Designing a helical binder for a Coat F domain protein

A tryptophan projects from a helix of this target, a Coat F domain protein from Sporomusaceae, amid leucines, methionines and scattered charges. Facing it is a 73-residue minibinder with two helices joined by a loop.

Target sequence: MPMRKWRERKPLAMDVDHMQLLHQEAIEQLELLHTALDAMEQATGTMRDNLMEMVENHWHAYQDVLHMIWLQ

Starting binder: MKKEKKKPESQIRAYEELLEAAEKLLEKIEKTLEAAPGTGLTEKQFERLLERSESFQVNIQEYKEKIRELKKK

Modelled complex:
């Protein structure tokens, strides 16, 4: 099972640059991070701890994508 | 020869979108931190979010600098 596969999200028939795909991936991780923060705001106790871990996971995924962008 | 290399305009737009997303995230984190008294955030959670907000401020400046570089060319 492909982790973090987003090809289903954007079936492009066009020739898309690798760098553009990396930028889109980074933005998507930021959006997921924002969603996790919104959910954490409404949660308490153990659920809040779990959601904070989701925030951390999306932040790390975002950083990984940024690293690939900066490597060129 | 004009190959299908990404033009500066396309790269500028991509970084502008990333910048906007990062700025929205930073604003959200800052509001979460401001509301922390009485919200049930642990000290560890607060410290982590504060670190992340600082990282986003750095990232935002990096994006702005990259956009400036691309616009010069």
């Amino acid at each position: 099972m492909p982790m973090r596969k987003w090809r289903e999200r954007k079936p492009l028939a066009m020739d898309v640059d690798h760098m553009q795909l990396l930028h889109q991936e980074a933005i998507e991780q930021l959006e997921l991070l924002h969603t996790a923060l919104d959910a954490m705001e409404q949660a308490t106790g153990t659920m809040r701890d779990n959601l904070m871990e989701m925030v951390e996971n999306h932040w790390h995924a975002y950083q990984d994508v940024l690293h690939m962008i900066w490597l060129q | 020869m004009k190959k299908e290399k990404k033009k500066p305009e396309s790269q500028i737009r991509a970084y502008e979108e990333l910048l906007e997303a990062a700025e929205k995230l930073l604003e959200k984190i800052e509001k979460t931190l401001e509301a922390a008294p009485g919200t049930g955030l642990t000290e560890k959670q607060f410290e982590r979010l504060l670190e992340r907000s600082e990282s986003f401020q750095v990232n935002i400046q990096e994006y702005k600098e990259k956009i400036r570089e691309l616009k010069k060319k």

Every structure and binding effect here is computed, not measured. Mutations always refer to the binder, and each candidate is made from and compared with the incumbent, the best design so far.

1. Is R52M/N59D a gain or a loss for binding? A predicted gain, and it becomes the incumbent. On the second helix, R52 pairs with target E56 and leans on W59. Methionine gives up that salt bridge but keeps W59 and reaches target L33 and V55, plausibly suiting this greasy patch. Binder D59 retains the hydrogen bond to target Y62 and adds packing, so either mutation may contribute.

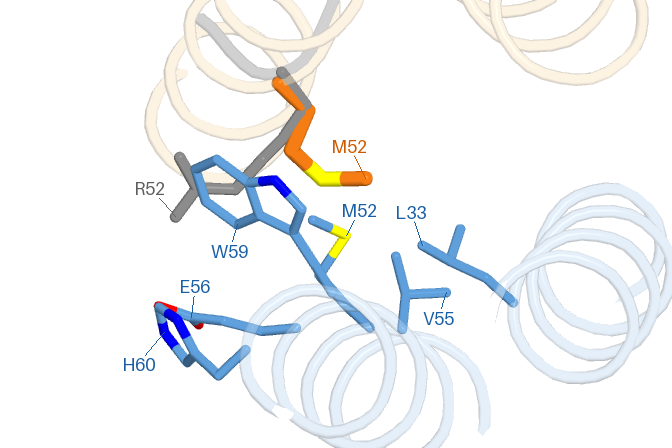
R52M beside target L33, V55, E56 and W59, with the old side chain gray, the new one orange and target residues blue. Only one of the repeated predictions is pictured each time, with dashes for its possible hydrogen bonds; some don't hold up in repeat predictions, and the text doesn't count them.

2. Would you expect L41N/E62P to destabilise the complex? Yes, it is likely destabilised. In the loop, N41 gains a hydrogen bond to target R48, while P62 settles against target W70. But binder T39 and D59 lose their hydrogen bonds, and Y15 leaves W70. Proline, lacking a backbone NH, may disturb the second helix.

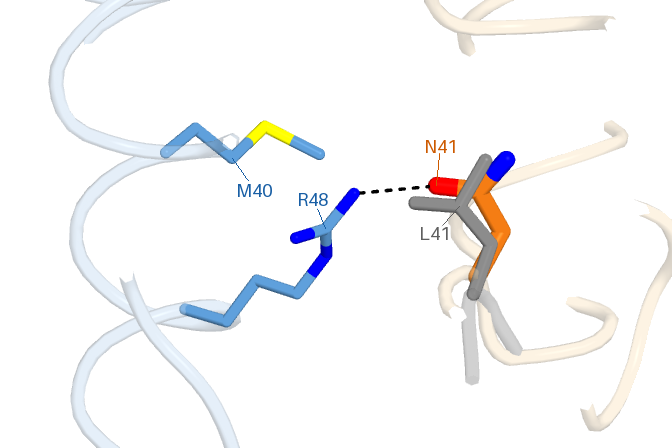
L41N near target M40 and R48.

3. Could L25R/M52D boost binding? No, predicted binding falls sharply. Binder L25, on the first helix, lies against target L30, L33 and H34, and binder M52 also covers L33. The candidate cannot be placed reliably, perhaps because both mutations push charge into a nonpolar patch.

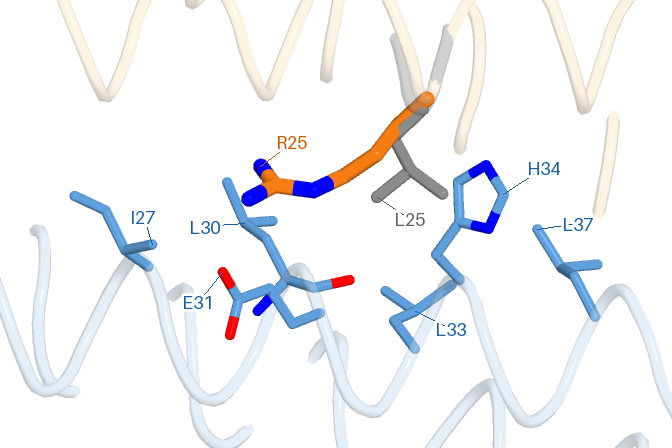
L25R, overlaid on the earlier design's pose, near target L30, L33 and H34.

4. Does Y15S/K28Q help or hurt? It is predicted to hurt badly. Binder Y15 spans target H23, I69 and W70, whereas serine only grazes H23. Glutamine at 28 replaces salt bridges to target D38 and E41 with a hydrogen bond to E41. Lost aromatic coverage and lost charge pairing could both matter.

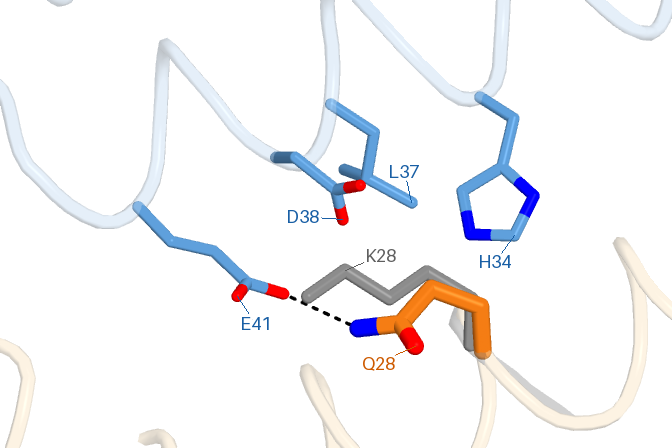
K28Q beside target H34, L37, D38 and E41.

5. Would Q11F/M52I make the complex less stable? Yes, it likely would. F11 finds target V16 and M19 where glutamine has no lasting contact, but I52 keeps only W59, losing target L33 and V55. The shorter, branched isoleucine seems to lack methionine's reach.

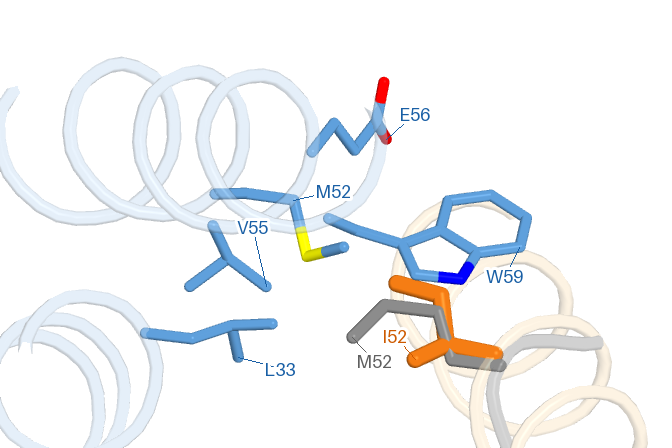
M52I near target L33, V55 and W59.

6. Could K7N/Y15I/E51V strengthen binding? No, it likely weakens it. Position 7 stays clear of the target. I15 merely brushes target H23 and W70, and V51 loosens glutamate's contact with target W59. Being hydrophobic may not be enough to replace tyrosine's broad ring.

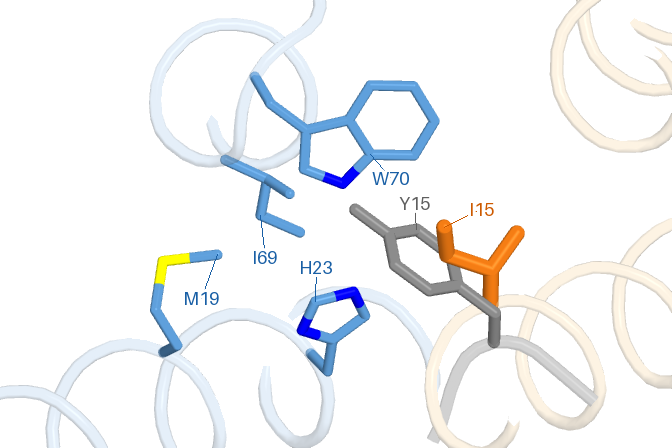
Y15I near target H23, I69 and W70.

7. Is I29L/M52R/E62D a gain or a loss? Seemingly neither, in the prediction. L29 meets target L37 just as isoleucine does, and D62 rests on target W70. R52 trades target L33 and V55 for its old salt bridge to E56. Arginine is thus workable in this company, which cautions against crediting methionine alone for the earlier gain.

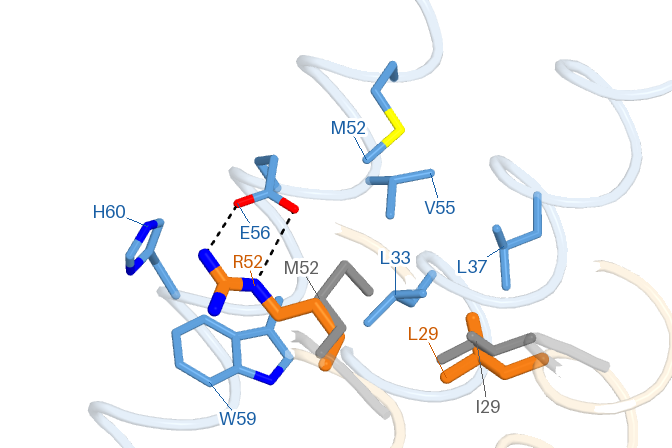
M52R and I29L among target L33, L37, V55, E56 and W59.

8. Would you expect K28N/L49Y/F56L to unsettle the complex? No, its stability likely stays about the same. N28 swaps salt bridges for hydrogen bonds to target H34 and D38. L56 keeps target W59 but loses L30, L33 and Y62, while Y49 adds target L37, possibly compensating.

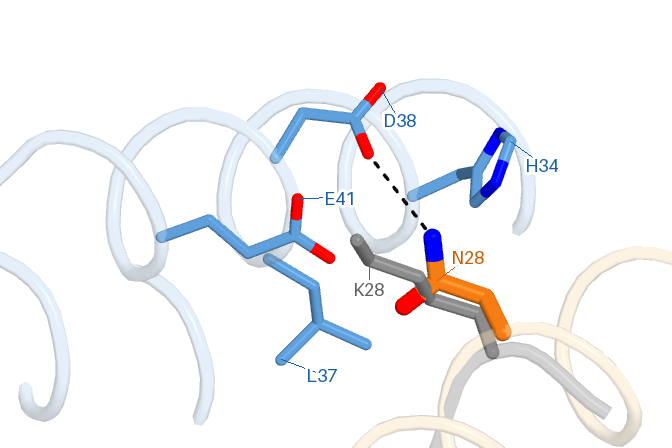
K28N beside target H34, D38 and E41.

9. Could A14D/E51D improve binding? No, it likely stays level. D14 adds target Q20 to alanine's contact with H23, while the shorter D51 draws back from target W59. Both positions appear to tolerate a small acid.

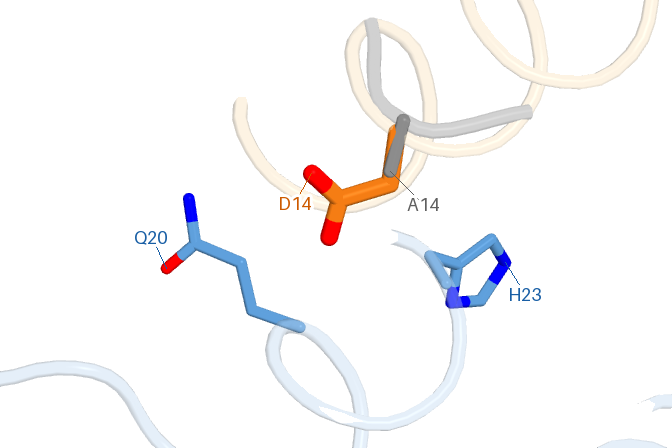
A14D beside target Q20 and H23.

10. Does Y15S/Q45K come out ahead or behind? Behind, in predicted binding. K45 turns a hydrogen bond with target D49 into a salt bridge, but S15 again gives up target I69 and W70. The new charge pair apparently cannot make up for the missing ring.

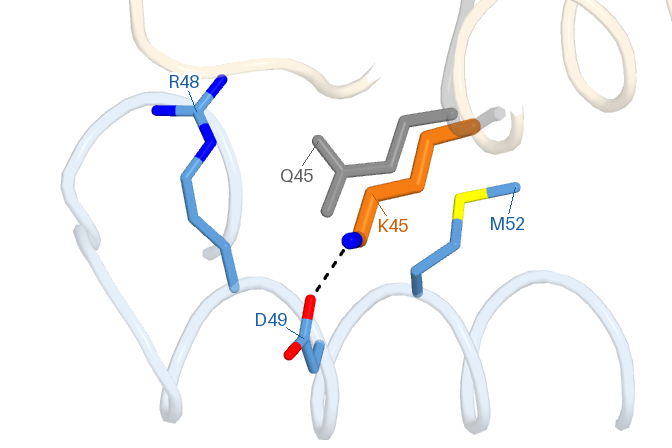
Q45K near target R48, D49 and M52.

11. Would L25Y/L49N destabilise the complex? Yes, the predicted loss is large. Y25 loses target L30 and picks up L37, while N49 barely reaches the target M52 that leucine rests on. A bulky ring and a small polar amide may both fit this hydrophobic stretch poorly.

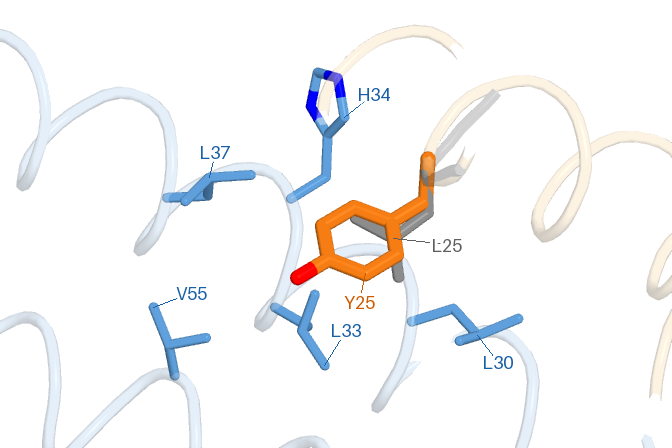
L25Y among target L30, L33, H34 and L37.

12. Could E17D/E51Q tighten binding? No, little change is predicted. Either acid at 17 only skims target I27, and Q51 touches target W59 more lightly than glutamate does. These look like peripheral contacts.

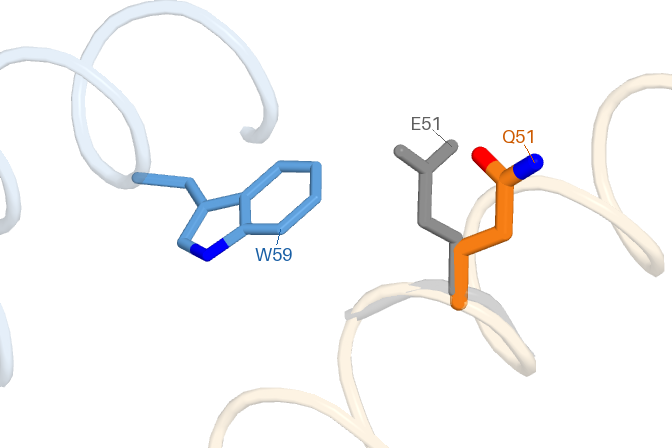
E51Q beside target W59.

13. Is Y15I/R48L/E51D a gain or a loss? A predicted loss. Binder L48 lies against target E56 and W59 but cannot form arginine's salt bridge to E56, and I15 loses target I69 and W70. Since E51D is tolerated in candidate 9, the other mutations are likelier causes.

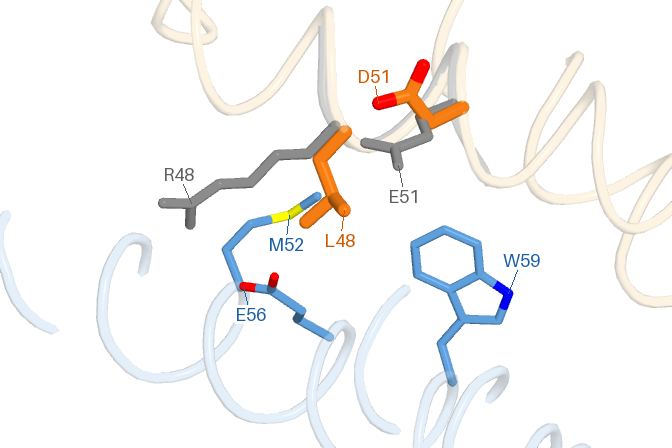
R48L and E51D near target M52, E56 and W59.

14. Would you expect K28R/R48H to weaken the complex? No, its stability likely holds. R28 preserves the salt bridges to target D38 and E41 and hydrogen-bonds to the backbone of L37. Binder H48 replaces the salt bridge to target E56 with a hydrogen bond, so both acidic patches keep a polar partner.

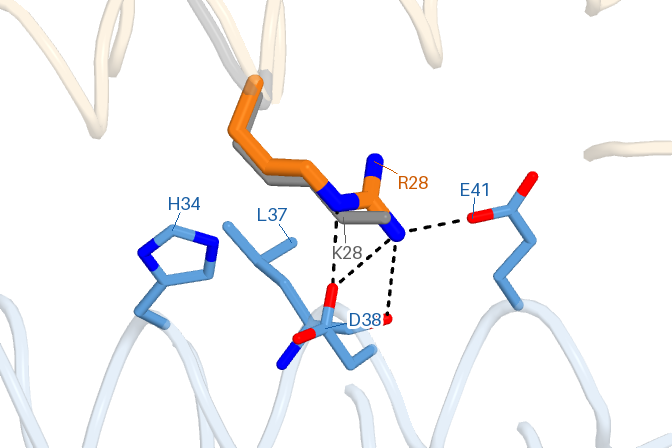
K28R beside target L37, D38 and E41.

15. Could E17P/R48K/K66E boost binding? No, it likely reduces it. K48 lies along target M52, E56 and W59 without a salt bridge, and E66 leaves target W70 to pair with target R7. P17 still skims target I27, but may strain the first helix.

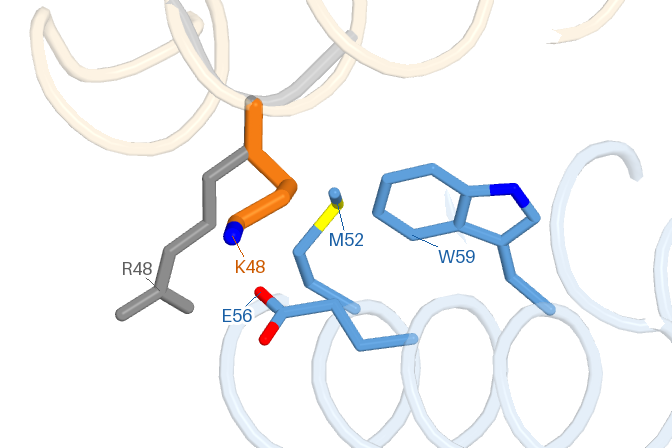
R48K near target M52, E56 and W59, with the old binder overlaid on the new pose.

16. Does A22L/G40A/E51Y help or hurt? It is predicted to hurt. L22 presses on target L30, Y51 keeps W59, and A40 hardly meets target R48. Meanwhile binder A21 loses L30 and Y15 loses W70, suggesting that added bulk shifts the first helix.

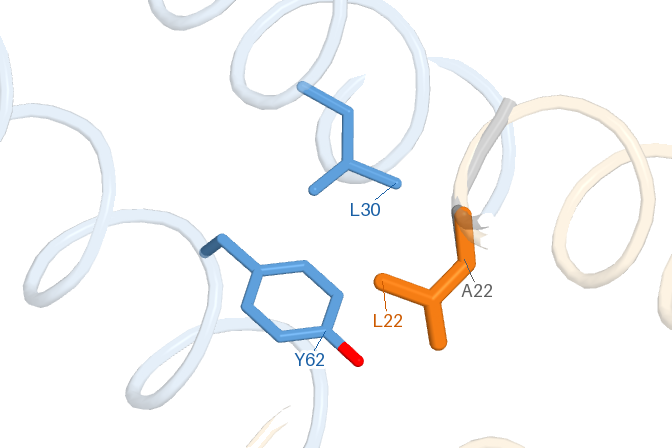
A22L near target L30 and Y62.

17. Would K7Y/L18T destabilise the complex? No, it likely stays about as stable. Y7 makes no lasting contact. L18 covers target H23, A26 and I27; threonine loses A26 but keeps I27 and hydrogen-bonds to H23, which may offset its smaller size.

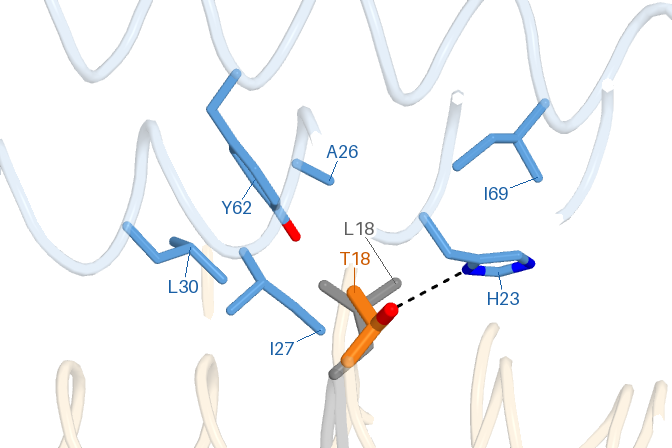
L18T near target H23, A26 and I27.

18. Could K28R/G40D/E51I strengthen binding? No, it likely stays level. R28 again pairs with target D38 and E41. D40 only approaches target T44 and R48, and I51 grazes W59. Binder T39 loses its backbone hydrogen bond to target R48 at no evident net cost.

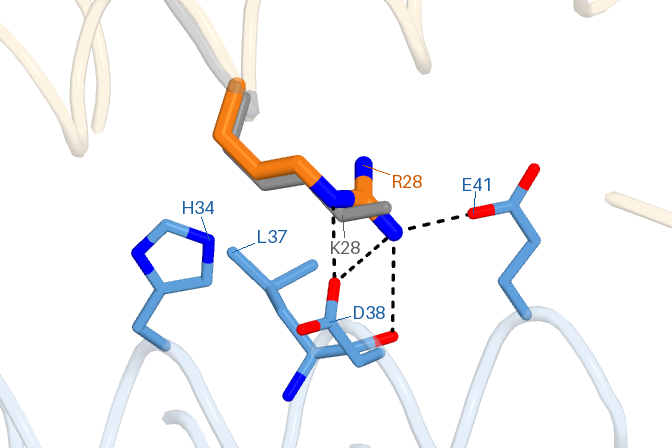
K28R among target H34, L37, D38 and E41.

19. Is T32I/K44R/E62R a gain or a loss? A predicted gain, and it becomes the incumbent. Where T32 has no lasting contact, isoleucine reaches target L37 and E41. R62 lies against target W70, which glutamate only brushes, and R44 stays clear of the target. Added packing at both ends of the interface is a plausible reason, though no mutation is isolated.

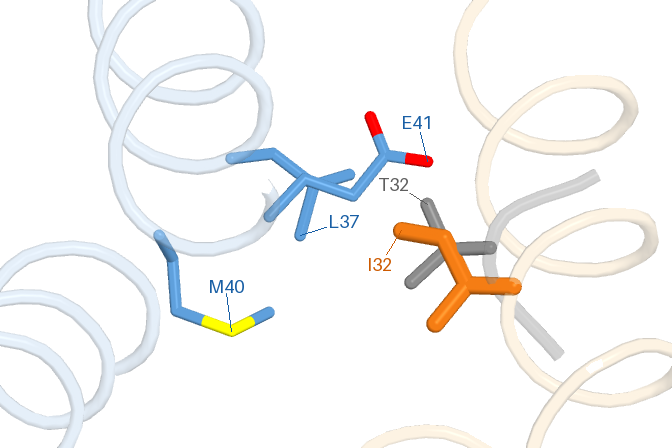
T32I near target L37, M40 and E41.

The best design overall carries T32I/K44R/R52M/N59D/E62R and is predicted to bind far better than the start, with a confidently modelled interface.

Final binder: MKKEKKKPESQIRAYEELLEAAEKLLEKIEKILEAAPGTGLTERQFERLLEMSESFQVDIQRYKEKIRELKKK

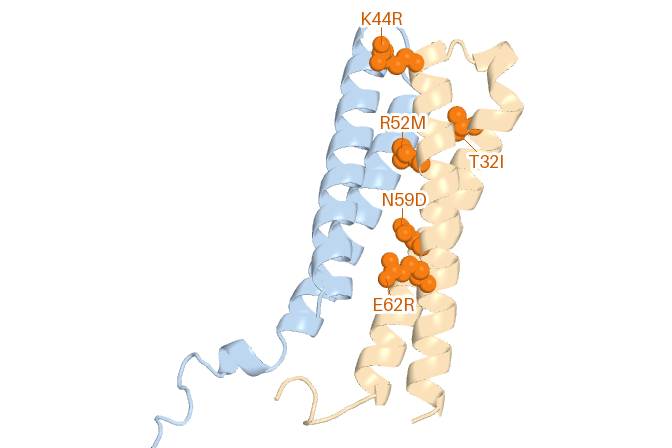
The final complex, with the target pale blue, the binder pale orange and side chains that differ from the start as orange spheres.

What does this target want from a binder? The predictions favor continuous nonpolar cover, though mutations always come in groups, so each preference is an inference. Tyrosine at binder position 15 spans target H23, I69 and W70, and leucine at 25 fits L30, L33 and H34. Every candidate replacing either fares worse. Flexible methionine at 52 reaches target L33, V55 and W59, with arginine a workable alternative. Binder F56 and Y63 fill out this surface, and isoleucine at 32 and arginine at 62 extend it toward target L37 and W70.

Around that core, the predictions favor polar partners: lysine, arginine or possibly asparagine at 28 for the target's D38 and E41 patch, arginine or histidine at 48 for target E56, and aspartate at 59 for target Y62. Position 51 accepts several side chains. They disfavor shrinking Y15, putting charge or bulk at 25, placing aspartate or isoleucine at 52, crowding position 22 and introducing proline into either helix.